Reshaping a minibinder for an Actinomycetes acyl-CoA thioesterase

The target, an acyl-CoA thioesterase: MSRLGTGQAQSPPAAVPADDRALSLGRGTTGDDPVLDQLTSGENAFGWKWRIPYPYCHFSERIQMSGYLRQMEEVVDLFLADRGISIKQLLEDRKWIPVVPHSCVHVLDEALMEEDLYTVYTVEDVFKDFTYTSRMDCYVVREGRLVRTATGTITHGYAEIENRHDWSLVTFDDRVLRALGGKPAAG

The starting 66-residue binder: GRRLLRRTRLSDGGILYEYEYEDGTKQSVYELVFRDKSTNSLWLFVATITYKGNTVTQDIVLIRLN

The predicted pose of the binder on its target:
């Protein structure tokens, strides 16, 4: 959390230990996990593992259907970041507003509070450089086996509203197209 | 038909409508009016979430008001 400076001269804040770990992508992990590695071994898939917390379940103890919609948008954000695309920079530098005109999730089995949810995300189609549609598949591990809990699709585009007439979808540039269609260079 | 179950004013200034259809389908509609400061234009954000059986679908529409 960024802190306001104080109004008076003060001792320097205490140093924290140096930490050279890769920056966290928020909650959970997108690598260094054997189940994720298995699920993403197909090379065009992006994986994300996170523990299902109370706010996604509330009193029902299982992830709510609306929670799948919410986390599906979150995995797209993580995918873009992994490919070098910052949504904040698109907003600030290009005035591109992310839009999700349609998303749909089919629940196949329950995913429970405090289980690890493994999410596999794949861009399936880029339509005329205006939108992209991706598939999300979600799994939990039970008794040493993967159980698929949900499958869904999400369609993304970016809107420009600095135009005084109407908003419209923008055409992707080469940087965004490479992020959507290519895998990271082997490294 | 669709029956309104609840209407809630949210702290972000939006309004949430919750409906139920005769077949048991449930629907939530979130509406938020916001101003884009860069163009001074006024917009309506509408997100409709439909729950039918084991499927949830979201559709979003953005409508300019001025």
């Amino acid at each position: 959390m960024s802190r306001l400076g104080t109004g008076q001269a003060q001792s320097p804040p205490a140093a924290v230990p140096a930490d050279d770990r890769a920056l966290s992508l928020g909650r959970g992990t997108t690598g260094d996990d054997p189940v994720l590695d298995q699920l993403t071994s197909g090379e065009n898939a992006f994986g994300w593992k996170w523990r299902i917390p109370y706010p996604y379940c509330h009193f029902s103890e299982r992830i709510q259907m609306s929670g799948y919609l919410r986390q599906m948008e979150e995995v797209v954000d993580l995918f873009l970041a992994d490919r070098g695309i910052s949504i904040k920079q698109l907003l600030e530098d290009r005035k591109w507003i992310p839009v999700v005109p349609h998303s749909c999730v089919h629940v196949l089995d329950e995913a429970l509070m405090e289980e690890d949810l493994y999410t596999v995300y794949t861009v399936e189609d880029v339509f005329k450089d205006f939108t992209y549609t991706s598939r999300m598949d979600c799994y939990v591990v039970r008794e040493g086996r993967l159980v698929r809990t949900a499958t869904g699709t999400i369609t993304h585009g970016y809107a420009e509203i600095e135009n005084r007439h109407d908003w419209s979808l923008v055409t992707f540039d080469d940087r965004v197209l490479r992020a959507l269609g290519g895998k990271p260079a082997a490294g | 038909g669709r029956r309104l179950l609840r209407r809630t004013r949210l702290s972000d200034g939006g309004i949430l409508y919750e409906y139920e259809y005769e077949d048991g389908t449930k629907q939530s509609v979130y509406e938020l009016v916001f101003r884009d400061k860069s163009t001074n234009s006024l917009w309506l954000f509408v997100a409709t979430i439909t729950y039918k059986g084991n499927t949830v679908t979201q559709d979003i529409v953005l409508i300019r008001l001025n």

The binder's fifth strand pairs with the target's backbone from Pro101 to Val107. On the target, this stretch is flanked by a helix bearing Met65 and Leu69 and by the strands and loop spanning Ile161 to Trp167. Every structure and binding outcome here comes from computation rather than experiment.

Binder Trp43 rests on target Ile161 and Trp167, Thr57 on Cys104, and Ile60 on Val100, while binder Gln58 touches Leu69 and hydrogen-bonds to Glu73. Is the interaction likely to be reinforced by p.Trp43Met, p.Thr57Tyr, p.Gln58Ser and p.Ile60Trp together? No, it is likely undermined. The variant has no reliable modelled placement, so contacts cannot explain the loss.

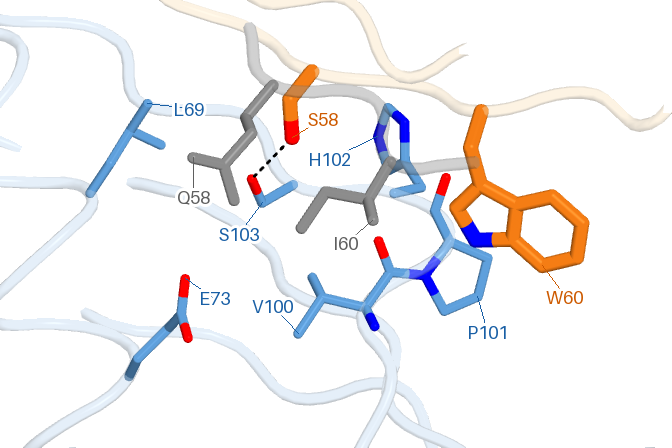
Binder p.Gln58Ser and p.Ile60Trp near target Leu69, Glu73 and Val100, with old side chains gray, new ones orange and target residues blue. In every panel, a dashed line is a polar contact in that particular model; a bond that most other predictions lack is treated as absent in the text.

Binder Asp36 touches target Ile161 and Ser38 grazes Glu162, while binder Thr55 and Asp59 hydrogen-bond to His106 and His102, respectively. Is predicted binding preserved, improved or reduced following p.Asp36Phe, p.Ser38His, p.Thr55Tyr and p.Asp59Tyr? Reduced. The tyrosines may disrupt those hydrogen bonds, but the variant's position is uncertain.

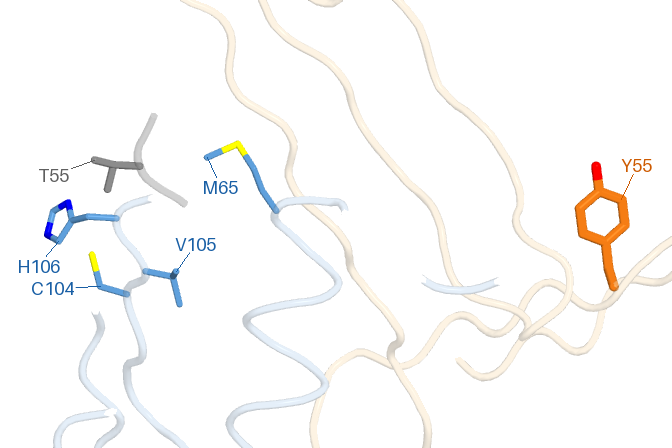
Binder p.Thr55Tyr, laid onto the earlier design's pose, beside target Cys104 and His106.

With p.Gln58Arg replacing the glutamine that meets target Leu69 and Glu73, is the binder expected to hold on as well as before? Yes, about as well. Arginine forms a salt bridge with Glu73, but the binder shifts and loses packing on target Leu69, Ile161 and Trp167, perhaps cancelling the gain. The replacement is not kept.

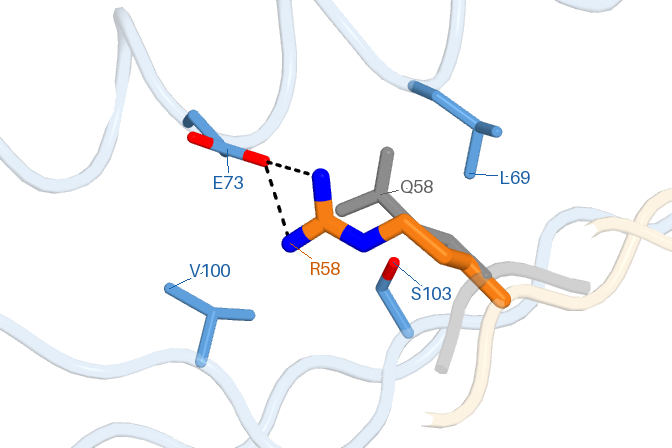
Binder p.Gln58Arg near target Leu69, Glu73 and Ser103.

Binder Val56 nestles against target Met65, Leu69 and Val105, Asn54 pairs with Val107, Ser38 grazes Glu162, and Gln58 bonds to Glu73. Would p.Ser38Arg, p.Asn54Met, p.Val56Leu and p.Gln58Trp improve, impair or maintain binding? They are predicted to impair it greatly. No dependable arrangement emerges, though larger side chains at binder positions 56 and 58 might crowd the target helix.

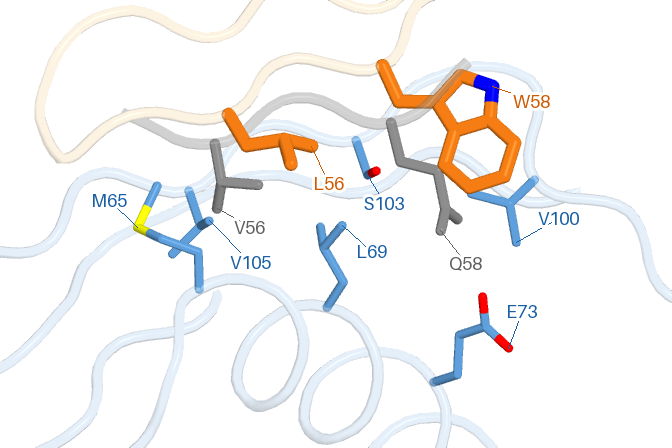
Binder p.Gln58Trp and p.Val56Leu near target Met65, Leu69, Glu73 and Val105.

Is the interaction likely to be reinforced by p.Val56Glu alone, where valine meets target Met65, Leu69 and Val105? No, it is likely undermined severely. The binder cannot be placed with confidence, plausibly because burying a charge among hydrophobic side chains is costly. Glutamate also lacks the branching near the backbone that suits valine to a strand.

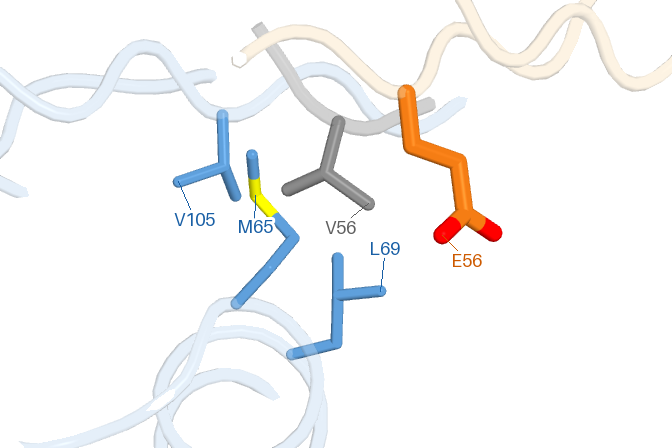
Binder p.Val56Glu among target Met65, Leu69 and Val105.

Is predicted binding preserved, improved or reduced following p.Asp36Phe, at the aspartate lying against target Ile161? Preserved. The ring reaches target Ile97 as well as Ile161, but binder Leu62 loses its packing against target Trp167, a possibly even trade.

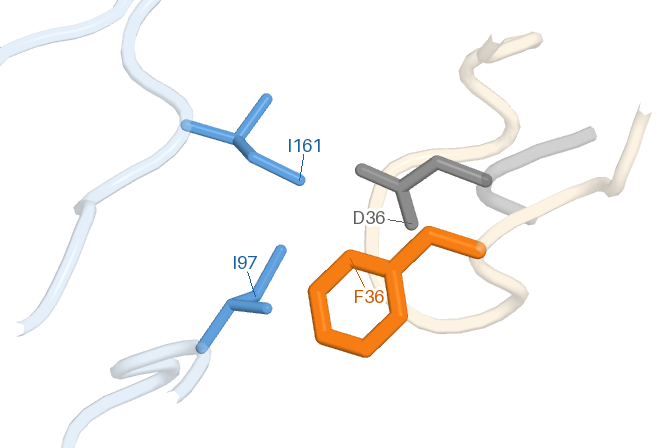
Binder p.Asp36Phe beside target Ile97 and Ile161.

Binder Thr39 touches target Glu162, Tyr51 touches Met65, Thr55 bonds to His106, and Val56 occupies the hydrophobic patch. Is a variant with p.Thr39Gln, p.Tyr51Phe, p.Thr55Gln and p.Val56Met expected to hold on as well as before? No, far less well, and its placement is unreliable. Losing Val56 again accompanies a large drop, although the other replacements may contribute.

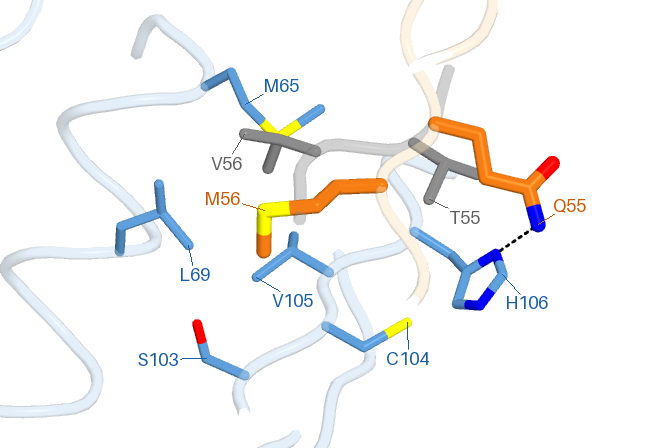
Binder p.Val56Met and p.Thr55Gln near target Met65, Leu69, Val105 and His106.

Would p.Ile49His, at the isoleucine resting on target Leu69, improve, impair or maintain binding? It is predicted to maintain it. Histidine only brushes Leu69, suggesting that close packing from this position is dispensable.

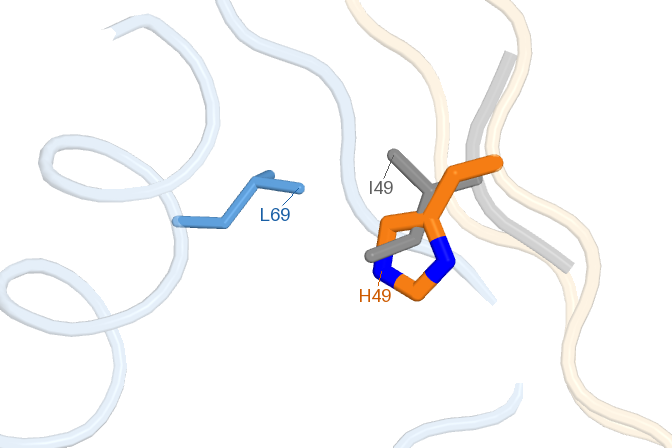
Binder p.Ile49His beside target Leu69.

Is the interaction likely to be reinforced by p.Thr39Gln, at the loop threonine touching target Glu162? No, it is likely left as is. Glutamine adds a hydrogen bond to the Glu162 backbone, perhaps offset as binder Asp36 leaves target Ile161. The starting sequence remains the best design so far.

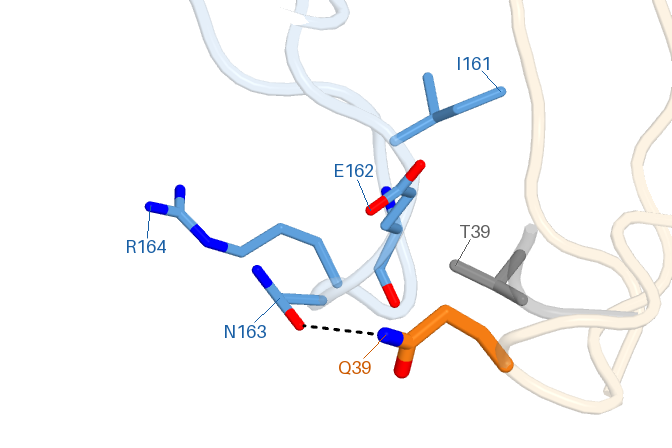
Binder p.Thr39Gln near target Ile161 and Glu162.

Binder Ile60 lies against target Val100 and pairs with the Pro101 backbone. Is predicted binding preserved, improved or reduced following p.Ile60Thr? Improved. Threonine keeps both contacts and hydrogen-bonds to the Val100 backbone, which probably suits a small, neutral, polar partner. Binder Thr39 also gains contact with target Asn163, and binder Arg64 with the His165 backbone. This becomes the best design so far.

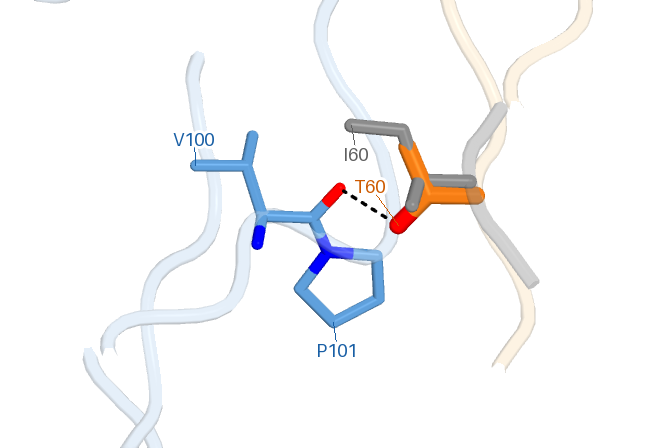
Binder p.Ile60Thr beside target Val100 and Pro101.

Binder Ser41 grazes target Ile161, Ile49 touches Leu69, Gln58 pairs with Ser103, and Thr60 bonds to Val100. Is a variant with p.Ser41Ala, p.Ile49Thr, p.Gln58Thr and p.Thr60Glu expected to hold on as well as before? No, less well. Glu60 still bonds to Val100 but sits near the target's negative Glu73, while packing at binder position 49 thins. Repulsion is a plausible cause, though it is not tested alone.

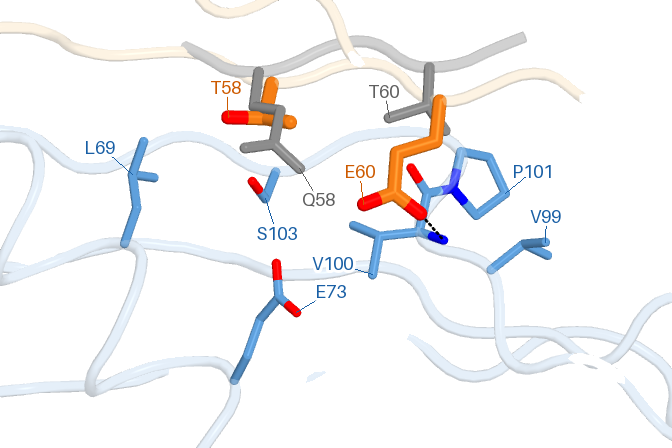
Binder p.Thr60Glu and p.Gln58Thr near target Glu73, Val100 and Ser103.

Binder Arg64 lies against target Arg164 and His165, bonding to the latter's backbone. Would p.Arg64Asn improve, impair or maintain binding? It is predicted to maintain it. Asparagine bonds to the Arg164 backbone instead. Binder Trp43 and Gln58 gain contacts, but Thr60 loses its pairing with target Pro101, which may balance them. Arginine stays.

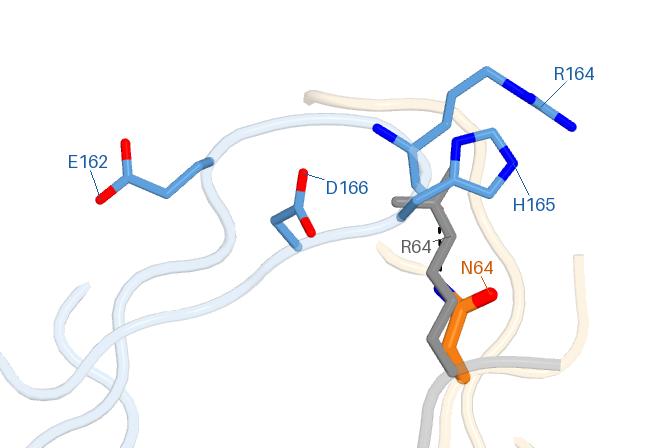
Binder p.Arg64Asn near target Arg164 and His165.

Is the interaction likely to be reinforced by p.Arg64Gln, at that same arginine beside target Arg164 and His165? No, it is likely undermined. Glutamine bonds to the backbones of target His165 and Asp166. Unlike arginine and asparagine, it misses Arg164, which may explain the difference.

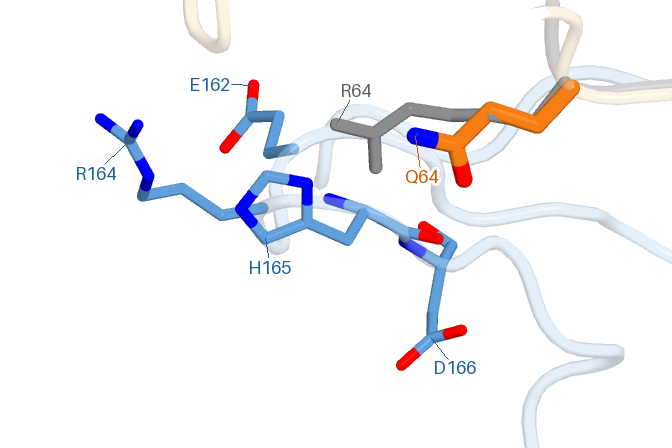
Binder p.Arg64Gln near target Arg164, His165 and Asp166.

In the best design so far, Gln58 only pairs with the backbone of target Ser103. Is predicted binding preserved, improved or reduced following p.Gln58Arg here? Preserved. Arginine touches target Leu69 and forms a salt bridge with Glu73, but losses elsewhere, including binder Leu62's hydrogen bond to target Trp167, may offset this. Glutamine stays.

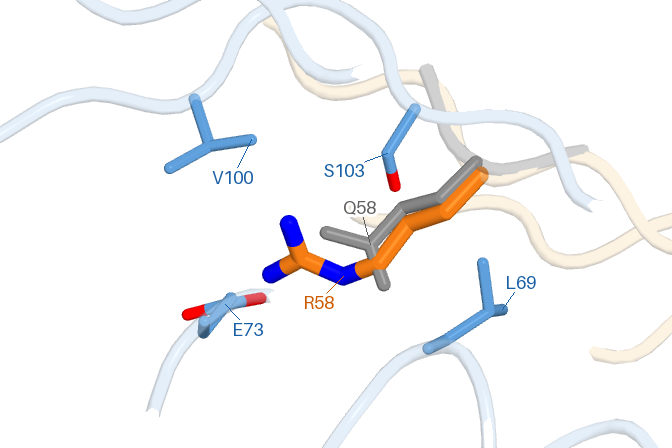
Binder p.Gln58Arg beside target Leu69, Glu73 and Ser103.

Binder Thr39 touches target Ile161 and Asn163, Asp59 bonds to His102, Thr60 bonds to Val100, and Ala47 has no lasting contact. Is a variant with p.Thr39Phe, p.Ala47Gln, p.Asp59Asn and p.Thr60Ser expected to hold on as well as before? Yes, and even better. Phenylalanine spreads across target Ile161, Glu162 and Arg164. Binder Asn59 and Ser60 retain the hydrogen bonds, Gln47 stays unengaged, and Gln58 gains bonds to target Val100 and Ser103. Broader packing may help, but no single replacement can be credited. All are carried forward.

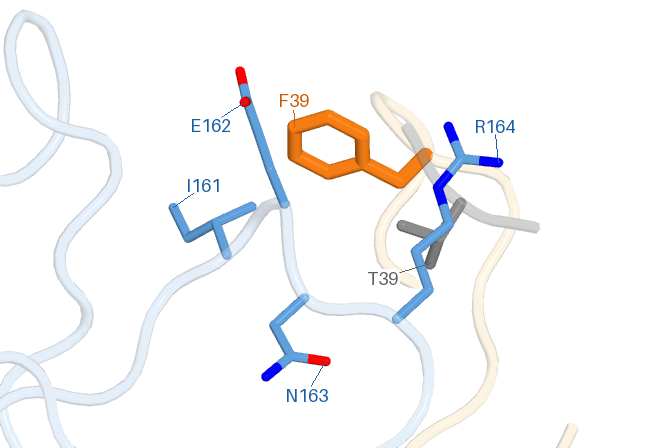
Binder p.Thr39Phe near target Ile161, Glu162 and Arg164.

Binder Arg64 now bonds to the backbone of target Arg164, with their positive charges close together. Would p.Arg64Asn improve, impair or maintain binding in this setting? It is predicted to improve it, and is kept. Asparagine retains the bond and touches target His165, while the backbones of binder Phe39 and Asn40 gain bonds to Arg164. Relief of repulsion could explain why this replacement helps here but was neutral earlier, when those charges were not so close.

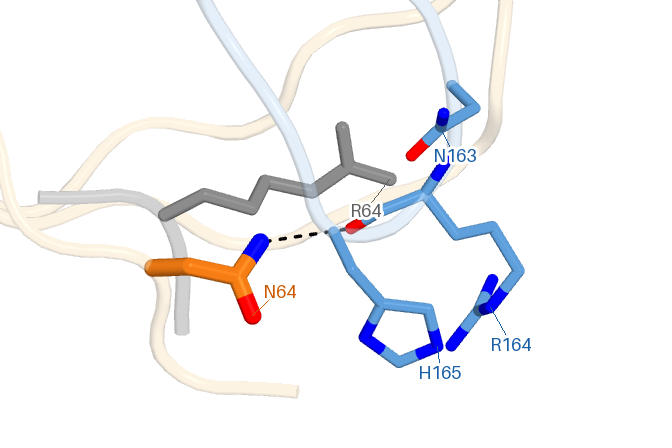
Binder p.Arg64Asn near target Asn163, Arg164 and His165.

The best design overall carries p.Thr39Phe, p.Ala47Gln, p.Asp59Asn, p.Ile60Ser and p.Arg64Asn. Its interface is modelled with confidence, and its predicted binding is far better than at the start.

Its sequence: GRRLLRRTRLSDGGILYEYEYEDGTKQSVYELVFRDKSFNSLWLFVQTITYKGNTVTQNSVLINLN

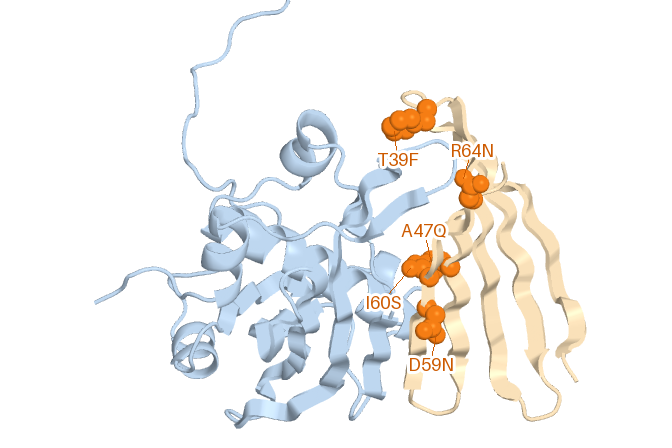
The final complex, with the target pale blue, the binder pale orange and side chains that differ from the start as orange spheres.

What does this target want from a binder? The predictions favor a strand paired along target Pro101 to Val107, with compact, hydrophobic Val56 facing target Met65, Leu69 and Val105. They favor a small hydroxyl side chain at binder position 60 for the target's Val100 backbone, and the better designs keep polar residues at 55 and 59 for target His106 and His102. Against the target's Ile161 to Trp167 segment, the favored binder presents aromatic Phe39 and Trp43, along with Leu62 and a short, neutral Asn64.

On the binder, the predictions argue against glutamate at 56 and glutamine at 64, and more tentatively against extra bulk at 56, negative charge at 60 and positive charge crowding target Arg164. A new salt bridge or hydrogen bond may bring no predicted gain when contacts elsewhere are lost.